# Designing a minibinder against a Haliea histidine kinase

A surface that mixes oily and charged groups poses a chemical problem: covering the former sheds water profitably, while burying the latter without a partner is costly. This site, on a histidine kinase from Haliea sp. (possibly a single domain of it), combined leucines and aromatic rings on helices with many nearby acidic residues.

Target sequence: MSDVSEQELRENFDHFDRNGDGKIELKEFAALLEGLDALEPGEDPQVGFQAIDSDGSGVVEFDEFVAWFQDR

Starting minibinder, 93 residues: SLSFRELARLGLRIARSIVKKGLSVEDYEEIAPNKVRYPIRDDNGNVKLIITIERDRKGIRVRYEKAKGMSEKEARRLAFKFKFKFKLRLLQQ

Computed backbone of the complex, before any changes:
């Protein structure tokens, strides 16, 4: 039995981190959600973005993504 | 906050939404009071992947176990999609 790994998370995050700076803005986060078919009709991607962007910086860093995804 | 039964039902809806042609999920199976699994079967009824959720004091754990004939890459992608959607839906609660 295997855990859902940080590696798969990294692969998805890097695909949308076009600058390679380890940061995704709301627009790229929305594209990530759409690519994963993760949004319900009418759902606002900003809700998930704000919840992951715990320090309110306006960007999602990989460390924030990992912390949320792994319940850290 | 959701009861674990409500979480199990949410997981079932998500499991059904992520499977593609040739795969299906009928229901979840209760393994323990805070642990359920979602058998994903092919058209012949053979289990190809099992996704498991369990609530403990640290949160909700998502794990998976694939059948021998399913590729690890396919299994990882399905399990990742499940966990990602599951956690996003929890944010709305």
């Amino acid at each position: 039995m295997s855990d859902v790994s940080e590696q798969e998370l990294r692969e998805n995050f890097d695909h949308f981190d076009r600058n390679g700076d380890g940061k995704i803005e709301l627009k790229e986060f929305a594209a990530l959600l759409e690519g994963l078919d993760a949004l319900e009709p009418g759902e606002d991607p900003q809700v998930g973005f704000q919840a992951i962007d715990s320090d309110g910086s306006g960007v999602v860093e990989f460390d924030e993504f990992v912390a949320w995804f792994q319940d850290r | 906050s959701l009861s674990f039964r409500e979480l199990a039902r949410l997981g079932l809806r998500i499991a059904r939404s992520i499977v593609k042609k040739g795969l299906s999920v009928e229901d979840y199976e209760e393994i323990a009071p805070n642990k359920v699994r979602y058998p994903i079967r092919d058209d012949n009824g053979n289990v190809k992947l099992i996704i498991t959720i369990e609530r403990d004091r640290k949160g909700i754990r998502v794990r998976y176990e694939k059948a021998k004939g399913m590729s690890e890459k396919e299994a990882r992608r399905l399990a990742f999609k499940f966990k990602f959607k599951f956690k996003l839906r929890l944010l709305q609660q």

All structures and outcomes here were predicted by computation, and none was checked by experiment. Each variant was made from, and compared with, the template, meaning the best design so far. Changes always refer to binder residues.

## Variant 1: F80M, K83R, K87P

Predicted binding was weaker with F80M, K83R and K87P. In the template, all three helix 2 residues lay against target F69, and K87 formed a salt bridge with target D71. The variant could not be placed reliably. Proline may have disrupted the helix, though no change was isolated.

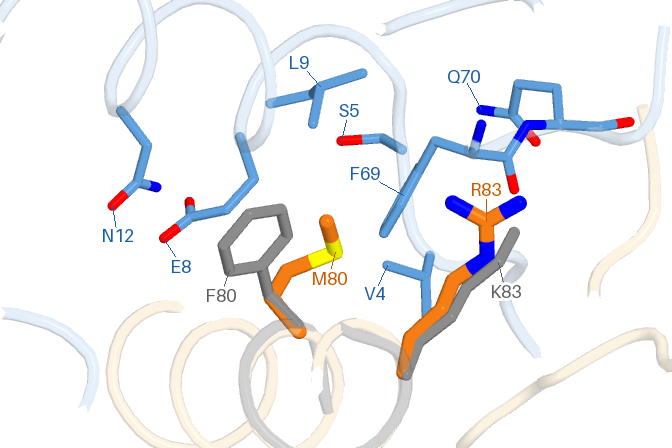
F80M and K83R overlaid on the template's pose near target V4, F69 and Q70, with old side chains gray, new ones orange and target residues blue. Dashes in these pictures mark polar contacts in a single prediction; the discussion ignores those that don't recur across predictions.

## Variant 2: A79R

A79R was computed to be unfavorable. The helix 2 alanine had only grazed target V4, and with arginine the binder's position became uncertain. A long, charged side chain may have lacked room there.

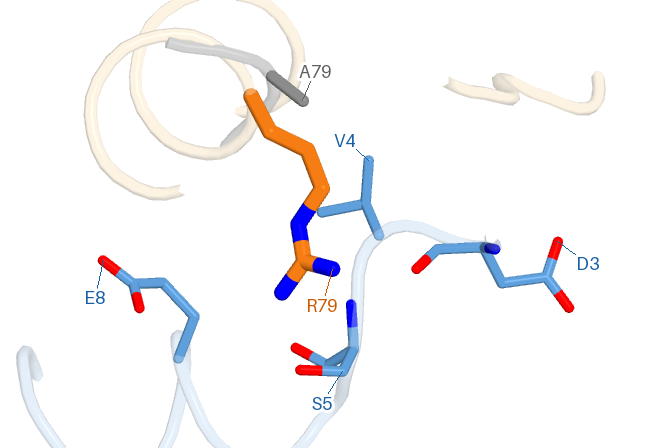
A79R overlaid on the template's pose near target D3, V4 and E8.

## Variant 3: F80R

Computed binding went down with F80R. The phenylalanine had nestled among target V4, E8, L9, N12, L36 and F69. No dependable arrangement emerged for arginine, whose charge probably suited this largely nonpolar pocket poorly, despite the nearby glutamate.

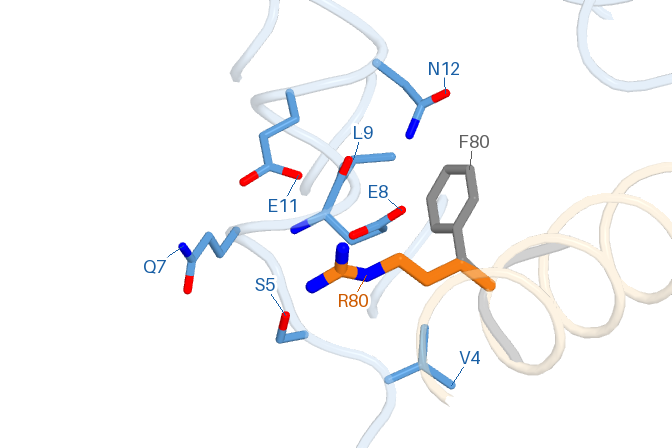
F80R overlaid on the template's pose near target V4, E8, L9 and N12.

## Variant 4: A79V

A79V weakened predicted binding. Valine might have extended alanine's faint contact with target V4, but the modelled complex was unreliable. Since arginine also failed, this position may require a small residue; valine is also a poorer helix former.

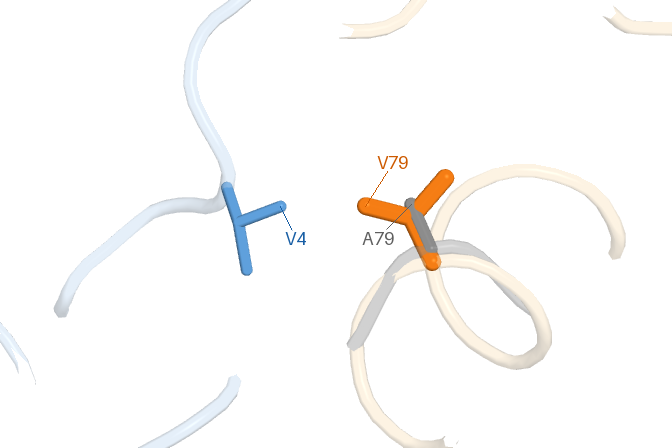
A79V overlaid on the template's pose beside target V4.

## Variant 5: Y64L

With Y64L, computed binding fell. On strand 4, Y64 had rested against target S2, D3 and V4 and shared a backbone hydrogen bond with S2. Leucine could in principle keep that bond, yet the binding geometry became doubtful, suggesting that the tyrosine side chain itself mattered.

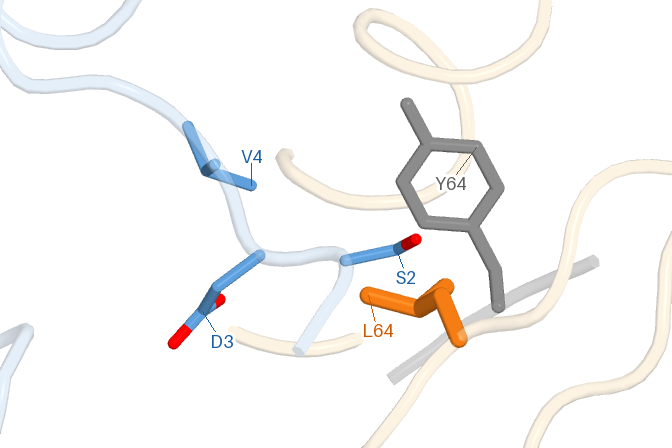
Y64L beside target S2, D3 and V4.

## Variant 6: K81P

K81P proved unfavorable in the calculation. This helix 2 lysine had only brushed target L36 and D37, but the variant found no clear placement. Proline lacks the amide hydrogen a helix needs, so it probably distorted the segment carrying binder F80 and F84.

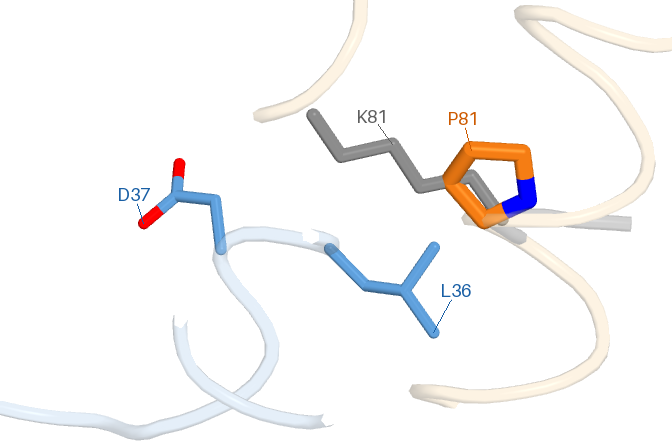
K81P overlaid on the template's pose near target L36 and D37.

## Variant 7: F80N

For F80N, predicted binding was weaker, and the complex was poorly defined. Asparagine is small and polar, so it presumably could not replace the ring's cover of target L9, L36 and F69.

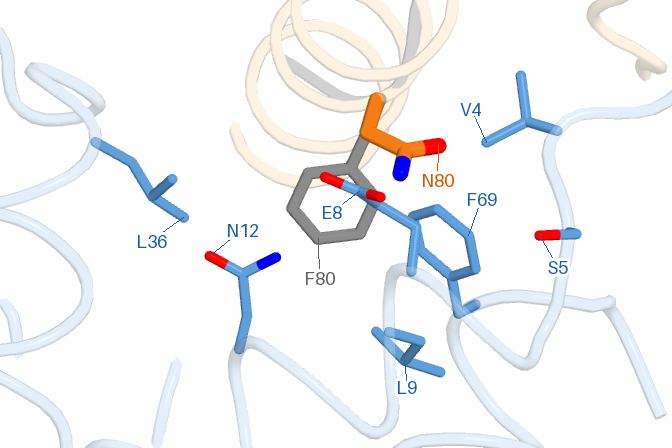
F80N overlaid on the template's pose near target L9, N12, L36 and F69.

## Variant 8: R76F, F80S, K83A

Together, R76F, F80S and K83A lowered computed binding. They removed three helix 2 side chains: R76 had paired with target E8, F80 had filled the pocket, and K83 had hydrogen-bonded to target Q70 and the F69 backbone. No trustworthy structure resulted, and their separate effects stayed unknown.

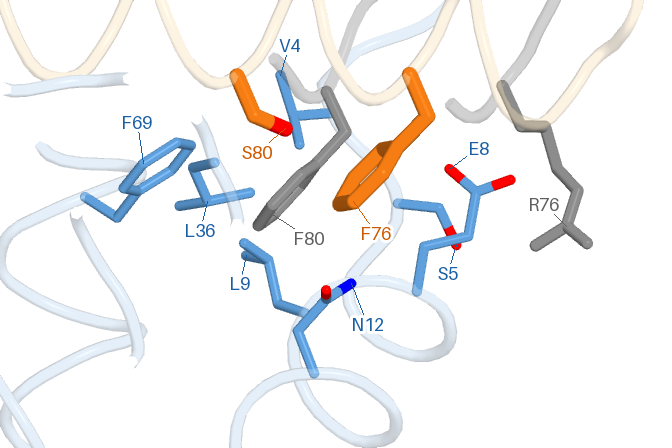
F80S and R76F near target E8, L9, L36 and F69.

## Variant 9: F80P

F80P was computed to be unfavorable, leaving the binder's placement unresolved. Proline likely imposed two costs, withdrawing the ring from target L9, L36 and F69 and straining helix 2.

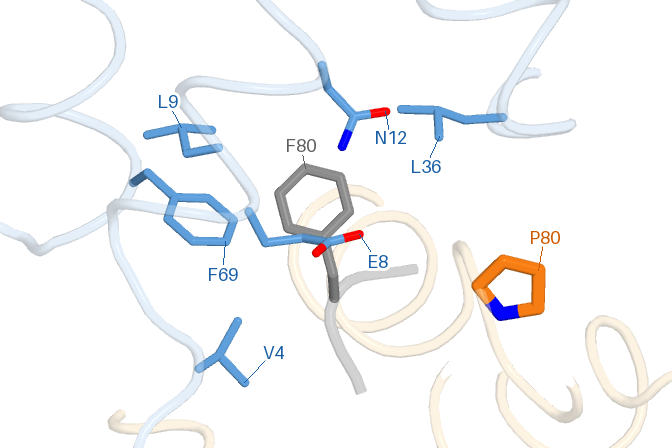
F80P overlaid on the template's pose near target L9, L36 and F69.

## Variant 10: Y64I, F80I, K87R

Predicted binding weakened with Y64I, F80I and K87R. The rings at 64 and 80 had touched target V4, while K87 had reached target W68, F69 and D71. Hydrophobic character and charge were preserved, yet no convincing complex formed in the model, hinting that shape mattered at one or more positions.

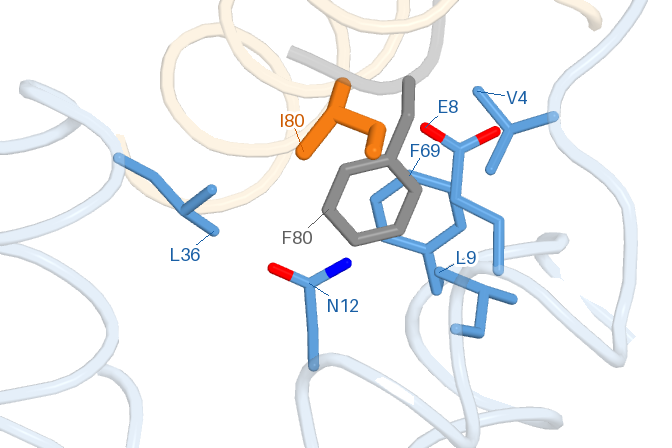
F80I among target V4, L9, L36 and F69.

## Variant 11: Y64F, F84W, L88E

Computed binding dropped with Y64F, F84W and L88E. On helix 2, F84 and L88 had both covered target L33 and W68; the new contacts could not be established. Tryptophan may have crowded this patch, glutamate may have buried a charge, or the lost hydroxyl at 64 may have mattered.

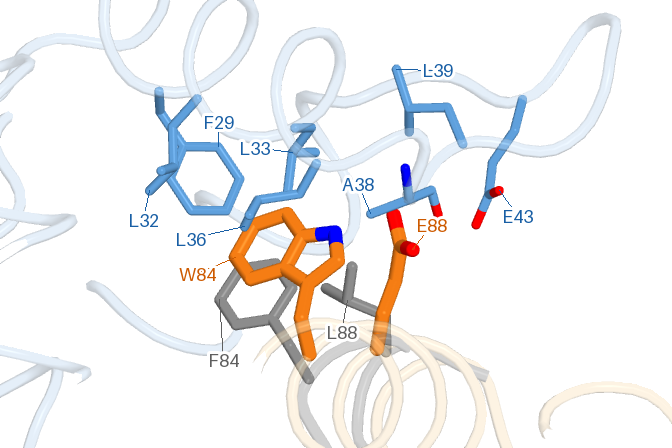
F84W and L88E overlaid on the template's pose near target F29, L33, L36 and E43.

## Variant 12: K87T

K87T gave weaker predicted binding and an uncertain orientation. Lysine had laid its chain along target W68 and F69, hydrogen-bonding to the W68 backbone and pairing with target D71. Short, neutral threonine probably could not do both the packing and the polar work.

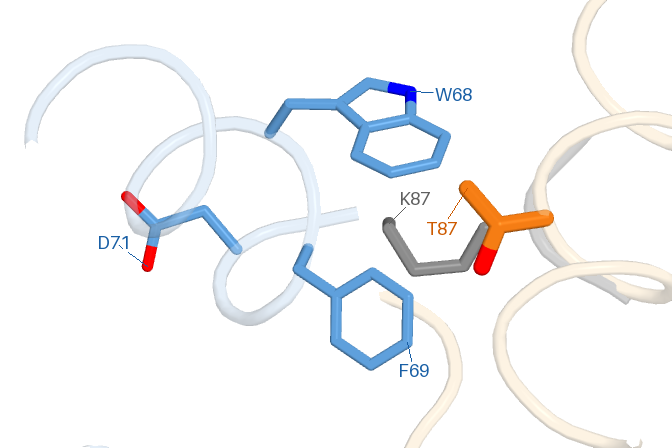
K87T near target W68, F69 and D71.

## Variant 13: Y64V, F84L, K87R

The combination of Y64V, F84L and K87R was computed to be unfavorable, with no reliable fit. F84 had spanned target L33, L36, A38, W68 and F69. Leucine may have underfilled that space, but the other changes altered interface residues too.

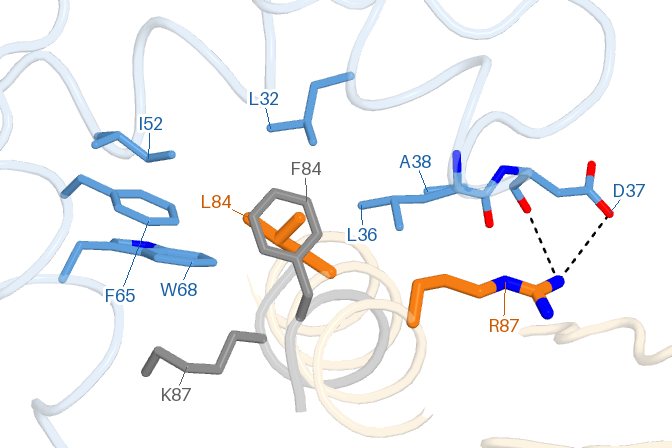
F84L and K87R near target L36, A38, F65 and W68.

## Variant 14: T52S, I60V, R77Y

With T52S, I60V and R77Y, predicted binding was much stronger. On strand 3, S52 settled against target M1, which threonine had only grazed. On strand 4, V60 skimmed target D71 as isoleucine had. On helix 2, Y77 kept arginine's light contact with target E8 and added one with L36.

Elsewhere, binder R63 gained a hydrogen bond to the target M1 backbone and binder E65 packed against M1, while F80 lost contact with target V4. Better seating of the target's N-terminus may have helped, but these modest shifts did not fully explain the gain or single out one change. This variant became the template.

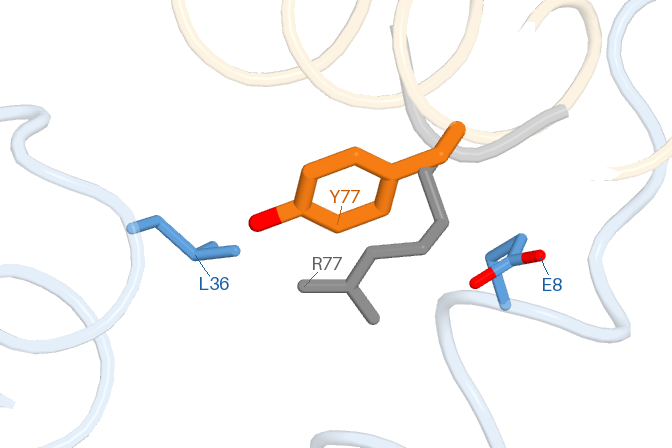
R77Y near target E8 and L36.

## Variant 15: F80I, K87R, Q92L

Computed binding went down sharply with F80I, K87R and Q92L. Besides altering the residues against target F69, this set removed the helix 2 glutamine that had hydrogen-bonded to target E43. Leucine cannot make that bond, although any of the changes could have left the complex so ill-defined.

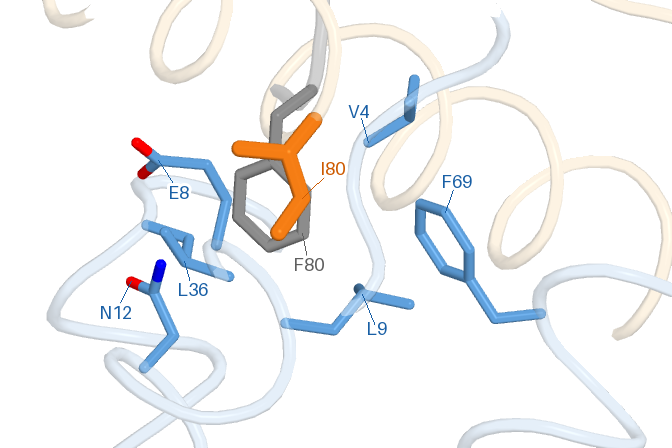
F80I near target E8, L9, L36 and F69.

## Variant 16: F80I, K87R, L88M

F80I, K87R and L88M made predicted binding much weaker, and no credible arrangement was found. Methionine might have preserved leucine's packing with target L33 and W68. Because F80I and K87R also appeared together in variants 10 and 15, suspicion fell on that pair, though neither was tried alone.

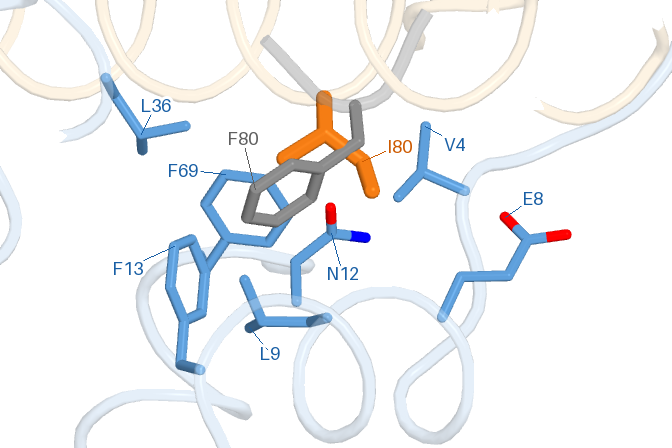
F80I near target L9, F13, L36 and F69.

## Variant 17: R76E

Computed binding went up with R76E. Arginine had formed a salt bridge with target E8. Glutamate instead hydrogen-bonded to the side chain and backbone of target S5, and packed against E8 despite their like charges.

Binder F80 gained contacts with target V4, N12 and F65. Meanwhile, binder R63 stopped packing against target D3, and binder K83 lost its V4 contact and Q70 hydrogen bond. The new hydrogen bonds and fuller seating of F80 plausibly outweighed these losses and the repulsion. R76E was carried forward.

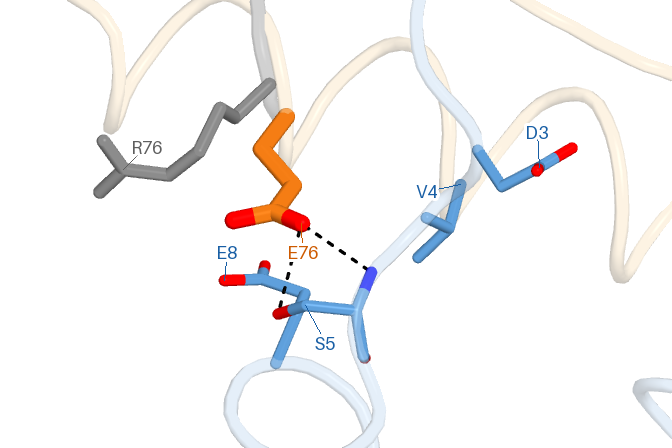
R76E near target V4, S5 and E8.

## The resulting design

Variant 17 was the best overall, carrying T52S, I60V, R76E and R77Y. Its predicted binding was much stronger than the starting design's, and its interface was modelled with confidence.

Final sequence: SLSFRELARLGLRIARSIVKKGLSVEDYEEIAPNKVRYPIRDDNGNVKLIISIERDRKGVRVRYEKAKGMSEKEAEYLAFKFKFKFKLRLLQQ

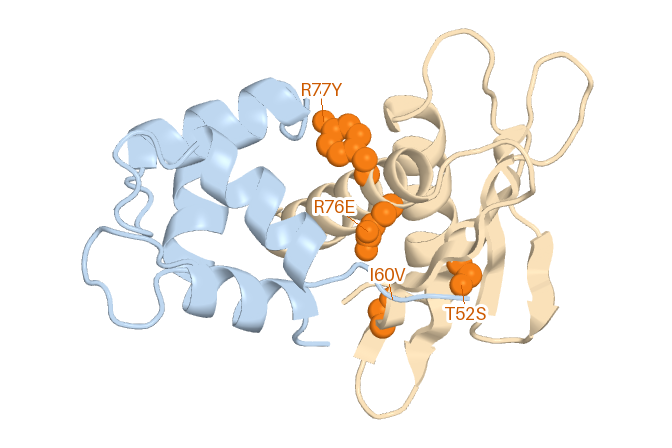
The whole final complex, with the target pale blue, the binder pale orange and side chains that differ from the start as orange spheres.

## What this target wants from a binder

The predictions favored a hydrophobic face on helix 2: phenylalanine at binder 80 against target L9, L36, F65 and F69, phenylalanine at 84 against L33, L36 and W68, and leucines at 88 and 91 against W68. Support was firmest for F80; positions 84 and 88 were changed only in combinations, and 91 never.

Around that core, they favored a long lysine at 87 reaching the target W68 and D71 backbone, and glutamate at 76 bonding to target S5. Binder Y64 and R63 held the target's N-terminus, while binder K73 and R89 paired with acidic target residues. S52, V60 and Y77 were favored as a set.

The predictions argued against proline within helix 2, charged or small polar residues at 80, enlarging A79, and replacing Y64 with leucine or K87 with threonine. Even on this acidic target, they did not always favor positive charge.